The surface of GrdX, a protein from Veillonellaceae, that this nanobody covers is a helical stretch flanked by loops. It mixes hydrophobic side chains with exposed acidic ones.

Target sequence: MNFRVITNNPKVYRVYAKTCLVEYQKVSYQEVLLQVRHYVQQGCRILSHPLSGSVKPGEMPYKSIMISSQAAGVVDMESELLIEQCLAVCNSFSDAGRRWPACVLDDFQYIDYTLIASAVESARSLG

Starting nanobody: DVQLQASGGGSVQAGGSLRLSCVASQNISSFLIMGWYRQVPGSQRERVALILLGATFLAGSVEGRFTISRDNAKNSIYLQMNNLKPEDSAVYYCRAFQDYEYWGQGTQVTVSS

In silico complex, binder last:
């Protein structure tokens, strides 16, 4: 496997955990970004577009990000700039405790799943 | 409170097209979520297309064939279904969310081979 999926989305875990390397934790959207930044600082590259899908990060509770499995010998500056941009956008939202009912959380899980599924299918066809 | 009326179903040959409509009883500009779902007897209802906070998403099985859209002036959402297949046969339901979840009554789509 040339990639890993870092996610807080239980649907992504249920669908992909048996066929892909999926790192799932029940953590916040921001914590997923922080985990990805840690990997990028170790030399992994971001392989999916974390800001795709047009739903604002401050309103979306789920995030899945594909990264390279192997760390390179240097930090990929494109990946570093991208993850810092994602964190800055995430931190700029003042979400005053908006709570979503379960049926809406299911919709958000579905949306995040559709976005990362496209990346998974591309990575599999290349490899 | 909010009533959704789905229409536009019918019978069509494989390869044909249908356009489903869902008319809301109030202004849809305030709806956070609108979508189309389908159900075959004996199965769970499945997502077909979704507008969520302004972004659109389609199930993989219909991507490239179906399009979801909204027309705020007509208080309507639509599902344009092209290149229909027998496996698309189902009852199609529209759904909306504002403060509560609302469902339409459904419209039957039947695709013959």
């Amino acid at each position: 496997m040339n990639f890993r999926v870092i996610t807080n989305n239980p649907k992504v875990y249920r669908v992909y955990a048996k066929t892909c390397l999926v790192e799932y934790q029940k953590v916040s959207y921001q914590e997923v970004l922080l985990q990805v930044r840690h990997y990028v600082q170790q030399g992994c590259r971001i392989l999916s577009h974390p800001l795709s899908g047009s739903v604002k990060p401050g309103e979306m509770p789920y995030k899945s990000i594909m990264i390279s499995s192997q760390a390179a010998g240097v930090v990929d500056m494109e990946s570093e700039l991208l993850i810092e941009q994602c964190l800055a956008v995430c931190n700029s939202f003042s979400d005053a405790g908006r709570r979503w009912p379960a049926c809406v959380l299911d919709d958000f899980q579905y949306i995040d799943y559709t976005l990362i599924a496209s990346a998974v299918e591309s990575a599999r066809s290349l490899g | 409170d909010v009533q959704l009326q789905a229409s536009g179903g019918g019978s069509v040959q494989a390869g044909g097209s249908l356009r489903l409509s869902c008319v809301a009883s109030q202004n849809i500009s305030s709806f956070l979520i609108m979508g189309w779902y389908r159900q075959v007897p004996g199965s769970q209802r499945e997502r077909v297309a979704l507008i969520l906070l302004g972004a659109t998403f389609l199930a993989g099985s219909v991507e490239g064939r179906f399009t979801i859209s909204r027309d705020n002036a007509k208080n309507s959402i639509y599902l344009q279904m092209n290149n229909l297949k027998p496996e698309d046969s189902a009852v199609y339901y529209c759904r909306a969310f504002q403060d509560y979840e609302y469902w339409g009554q459904g419209t039957q789509v039947t695709v013959s081979s």

Numbering runs sequentially along each chain, not by an antibody scheme. Every structure and binding outcome here comes from computational prediction rather than measurement.

At the start, the nanobody's Y37, R47 and R95 meet target D107. CDR2 covers target V55, I111 and L115, while CDR1 and CDR3 reach target W100, P101, C103 and V104. Each round makes substitutions in the nanobody and compares the result with the current lead, initially this design.

The first round pairs A55G in CDR2 with Y100R in CDR3 and is predicted to boost binding. A55 grazes the target's G53–V55 loop, whereas G55 makes no steady contact, and position 100 makes none before or after. Contacts with target V104, F108 and E59 are lost elsewhere, so the contacts do not explain the gain. Both substitutions enter the current lead.

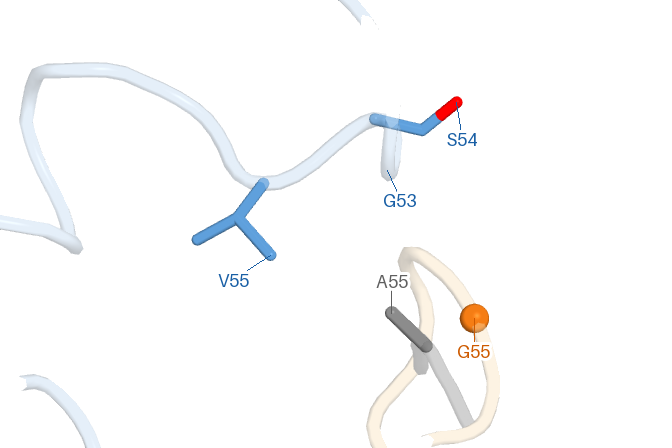
A55G beside target G53, S54 and V55, with the old side chain in gray, the new in orange and target residues in blue. Throughout, dashed lines are the polar contacts of just the one model drawn; the description keeps to bonds found in a majority of the models.

L32G, in CDR1, is predicted to diminish binding sharply. The leucine rests against target W100, and with glycine the model cannot place the nanobody reliably. Glycine removes a hydrophobic partner for the tryptophan and may also loosen the loop. The current lead stands.

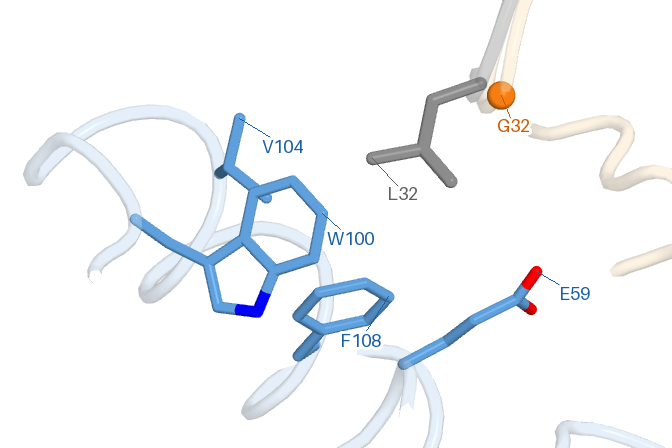
L32G laid onto the earlier design's pose, near target E59, W100, V104 and F108.

Next come I33V, G54L and F97L, together predicted to diminish binding greatly. In the current lead, I33 lies against target D107, G54 skims target G53 and S54, and F97 covers target P101, C103 and V104. The variant has no dependable pose, and the blame cannot be divided. All three are dropped.

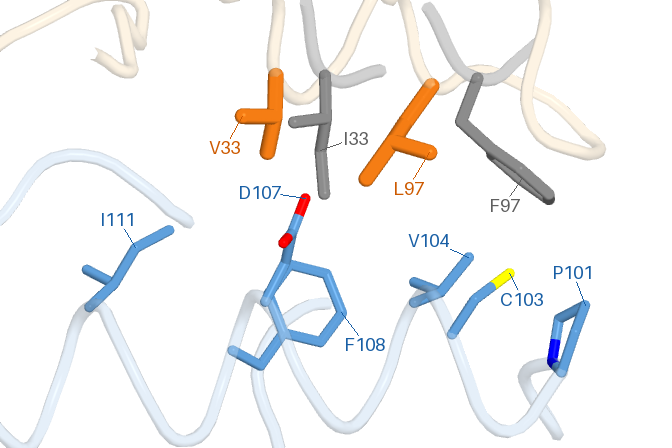
F97L and I33V with target P101, C103, V104, D107, F108 and I111.

Combining L32F with R95G is predicted to diminish binding severely. L32 touches target W100 and R95 forms a salt bridge with target D107, but the variant's placement is uncertain. Removing a positive charge beside a covered aspartate is plausibly costly, though the bulkier phenylalanine could also be responsible. Neither is kept.

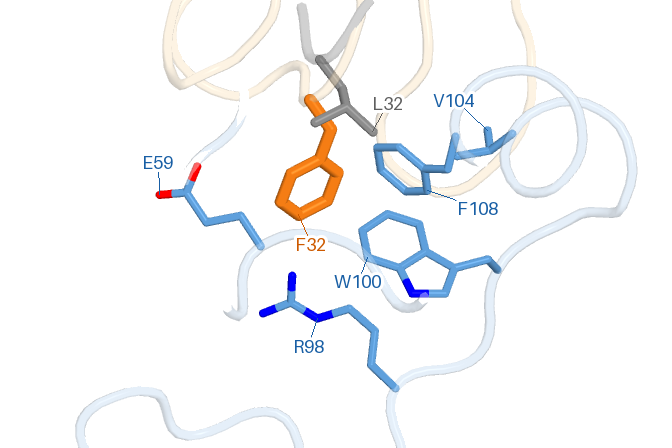
L32F among target E59, R98, W100, V104 and F108.

L58Y, in CDR2, is predicted to boost binding. The backbone of L58 hydrogen-bonds to target Y110, while Y58 only brushes target Y110 and T114. The contacts offer no clear reason for the improvement, and the effect may be indirect. Y58 joins the current lead.

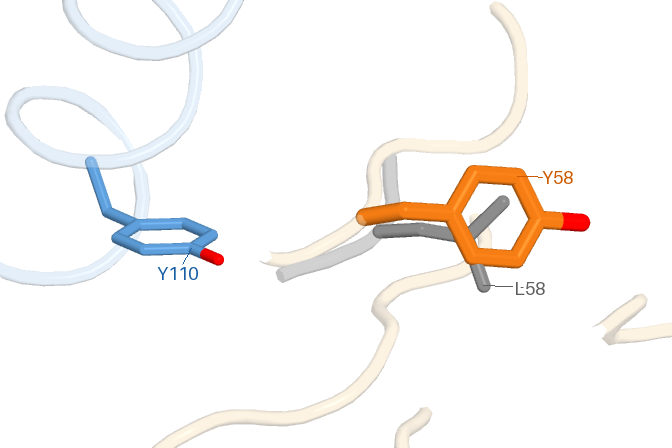
L58Y next to target Y110.

With F97Y, predicted binding is essentially unchanged. Tyrosine covers target P101, C103 and V104 just as phenylalanine does, suggesting that the ring does the work and the hydroxyl adds little. The current lead retains F97.

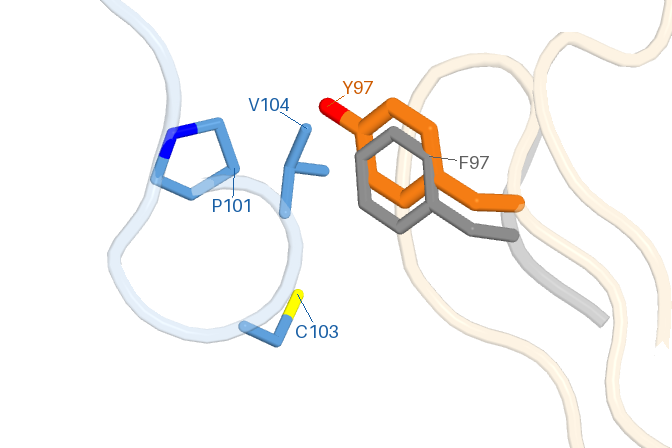
F97Y with target P101, C103 and V104.

At the same position, F97M is predicted to diminish binding markedly. The ring's contacts with target P101, C103 and V104 give way to an unresolved pose. Methionine is hydrophobic but flexible, and probably cannot supply the broad, flat face that both aromatic residues offer. F97 stays.

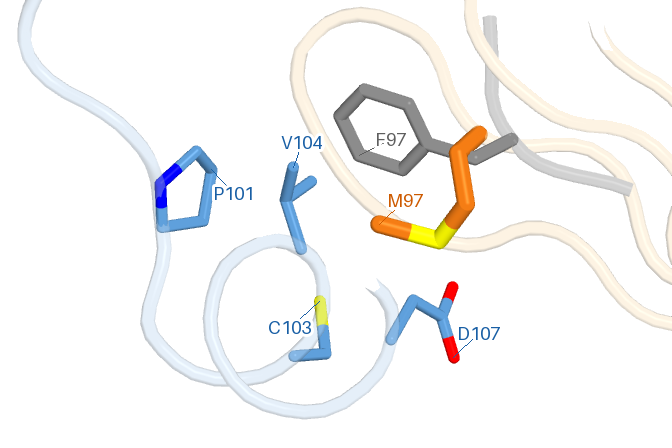
F97M near target P101, C103, V104 and D107.

The CDR2 pair L52I and G54N is predicted to diminish binding. L52 contacts target V55 and I111, whereas I52 contacts F108 and I111, and N54 only grazes target S54. Nanobody I33 and L53 gain contacts, but L50 loses target I111 and F57 loses target L115. Isoleucine branches closer to the backbone and may shift this hydrophobic cluster, although its effect is not isolated. The pair is set aside.

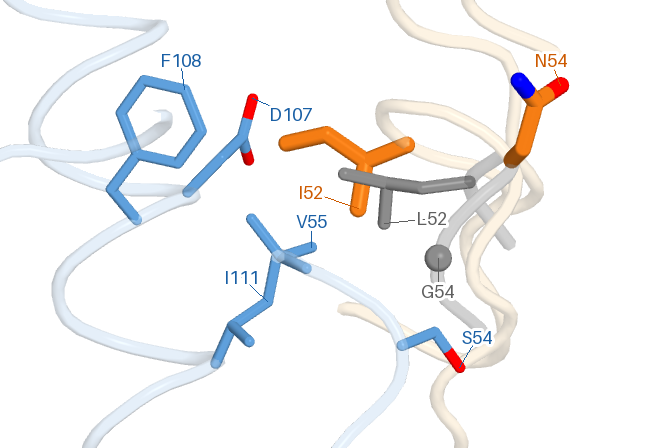
L52I and G54N with target S54, V55, D107, F108 and I111.

Changing L53K, G54D and T56S together in CDR2 is predicted to boost binding. Positions 53 and 56 have no steady target contact before or after. G54 only skims the target loop, but D54 sits against target S54 and hydrogen-bonds to it through its own backbone. That closer fit may help, but the credit belongs to the set, which is carried into the current lead.

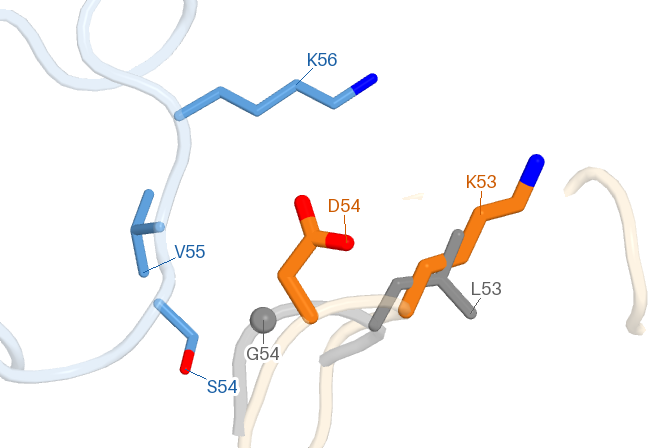
G54D and L53K beside target S54, V55 and K56.

For L50T with F57W, the prediction is greatly diminished binding. L50 lies on target D107 and I111, and F57 spans target G53, V55, I111 and L115. No reliable pose emerges for the variant. Threonine may leave a gap, or tryptophan may crowd the patch. Both are discarded.

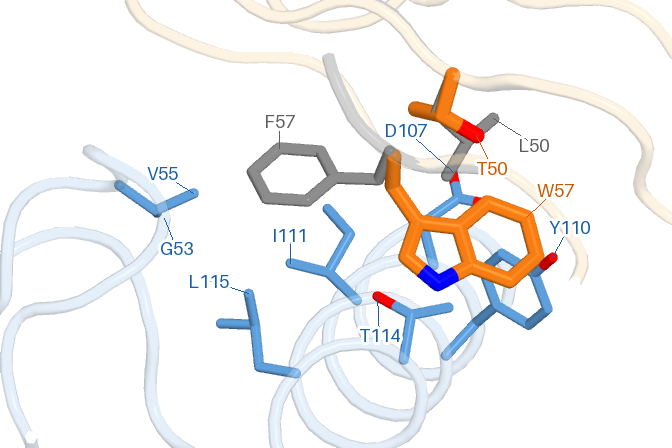
F57W and L50T laid onto the earlier design's pose, with target G53, V55, D107, Y110, I111, T114 and L115.

F57L alone is predicted to diminish binding steeply. Leucine keeps target I111 and picks up Y110, but gives up G53, V55 and L115. The wider interface shifts too: nanobody A59 loses its backbone hydrogen bond to target Y110, and new contacts, including a salt bridge from R47 to target D106, do not compensate. The phenyl ring seems to bridge the target's loop and helix in a way leucine cannot, and it stays.

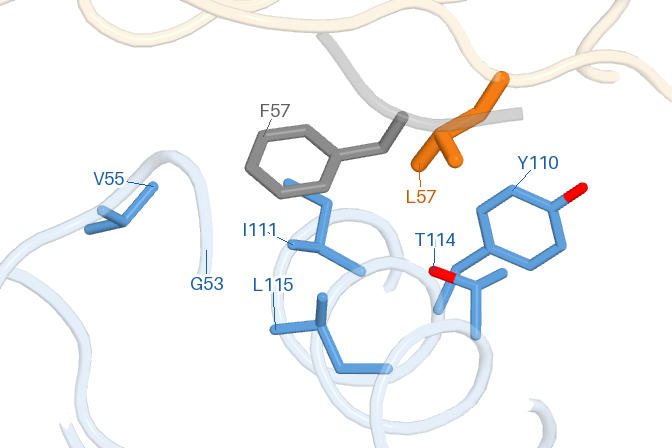
F57L with target G53, V55, Y110, I111, T114 and L115.

Back in CDR1, L32A is predicted to diminish binding. L32 now touches both target W100 and V104, and alanine keeps only W100. The penalty is milder than glycine's on an earlier lead, which suggests that a methyl group does part of the job while leucine's reach does more. L32 is retained.

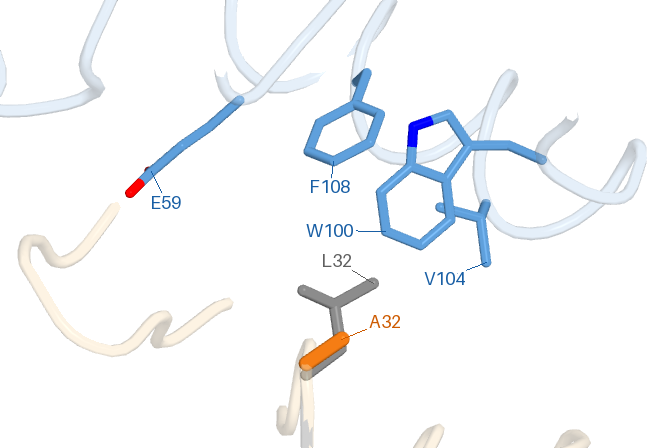
L32A near target E59, W100, V104 and F108.

Together, L50N, D54L and F97V are predicted to diminish binding substantially. N50 loses leucine's contacts with target D107 and I111. L54 touches target S54 and V55 but lacks the hydrogen bond of D54. V97 merely brushes target V104 and D107, leaving P101 and C103. Thinner hydrophobic cover at two sites is a likely cause, and none of the changes is adopted.

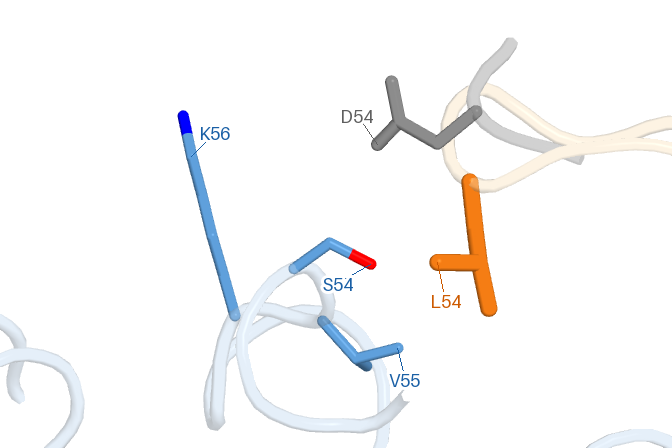
D54L beside target S54, V55 and K56.

A round with L32R, F97K and E101M is predicted to diminish binding heavily. The original residues cover target W100, P101, C103 and V104, with E101 against C103. The variant cannot be placed with confidence, perhaps because two positive charges now face a largely nonpolar patch. The current lead is unchanged.

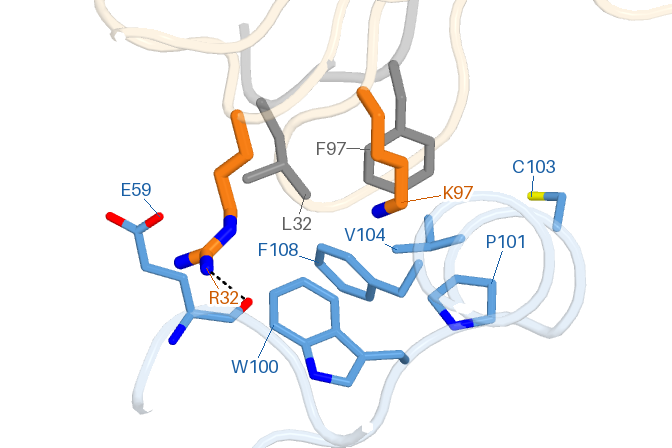
F97K and L32R with target E59, W100, P101, C103, V104 and F108.

K53D with Y58L is predicted to diminish binding. Position 53 still has no steady contact, and L58 brushes target Y110 and T114 as tyrosine does. Nanobody D54 even gains contact with target V55 and a hydrogen bond to the backbone of target K56, so the contacts do not account for the loss. It agrees with the earlier preference for Y58, though the charge reversal may contribute. K53 and Y58 remain.

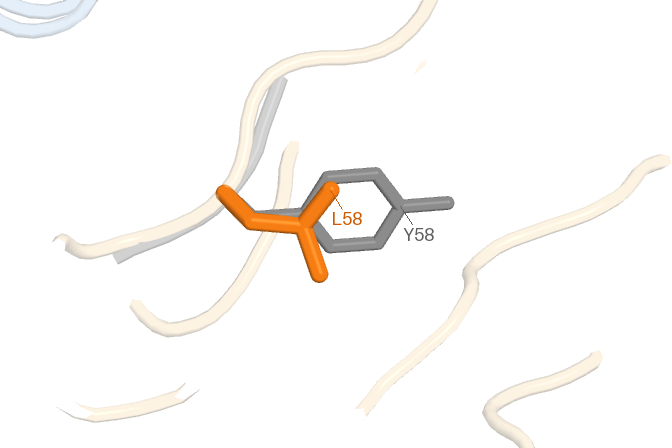
Y58L, with no target residue close enough to be drawn.

On its own, F97L is predicted to diminish binding strongly. Leucine holds target V104 but lets go of P101 and C103. As with methionine, hydrophobic character without a ring appears insufficient here, so F97 is kept.

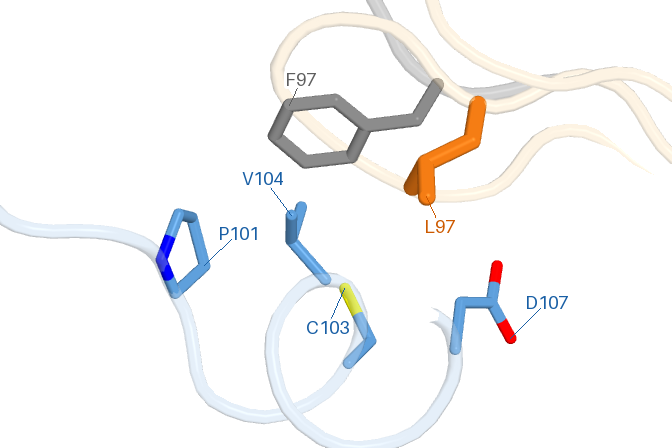
F97L with target P101, C103, V104 and D107.

I33A combined with F57V is predicted to diminish binding by a wide margin. Both shrink side chains at the interface, I33 against target D107 and F57 across target G53, V55, I111 and L115, and the model finds no trustworthy pose. Losing the ring could be enough, given F57L, but alanine's share is unknown. Neither is taken up.

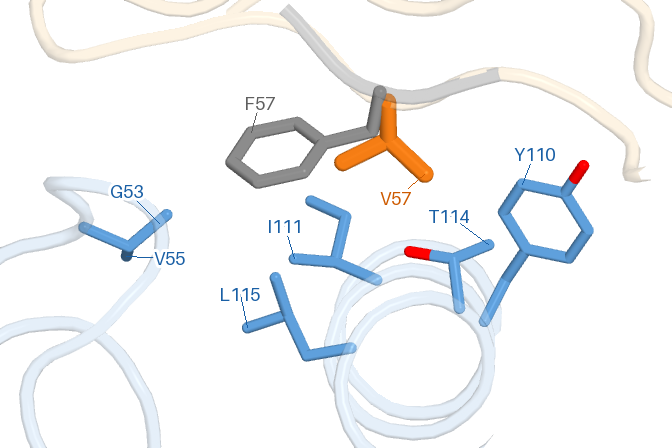
F57V laid onto the earlier design's pose, with target G53, V55, Y110, I111, T114 and L115.

The best design is the lead established by L53K, G54D and T56S, which also carries A55G, L58Y and Y100R. It is predicted to bind far better than the start, with moderate confidence in the modelled interface.

Final nanobody: DVQLQASGGGSVQAGGSLRLSCVASQNISSFLIMGWYRQVPGSQRERVALILKDGSFYAGSVEGRFTISRDNAKNSIYLQMNNLKPEDSAVYYCRAFQDREYWGQGTQVTVSS

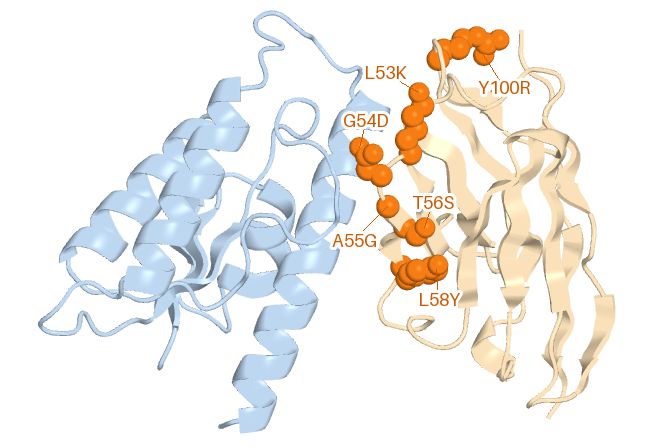
The final complex, with the target in pale blue, the nanobody in pale orange and side chains that differ from the start as orange spheres.

Against this target, the predictions favor two aromatic anchors on the binder: phenylalanine at 57, spanning target V55, I111 and L115, and phenylalanine or tyrosine at 97, over target P101, C103 and V104. They also favor leucine at 32 against target W100 and V104. The best design keeps L50 and L52 on target I111 and surrounds target D107 with a hydrogen bond from Y37 and salt bridges from R47 and R95, though none of these residues is tested alone.

The predicted gains come from the rim and beyond, with tyrosine at 58 and the combinations that include G55 and D54 beside the target's G53–V55 loop. What the predictions disfavor is shrinking L32 or trading either anchor's ring for a nonaromatic side chain, even a hydrophobic one.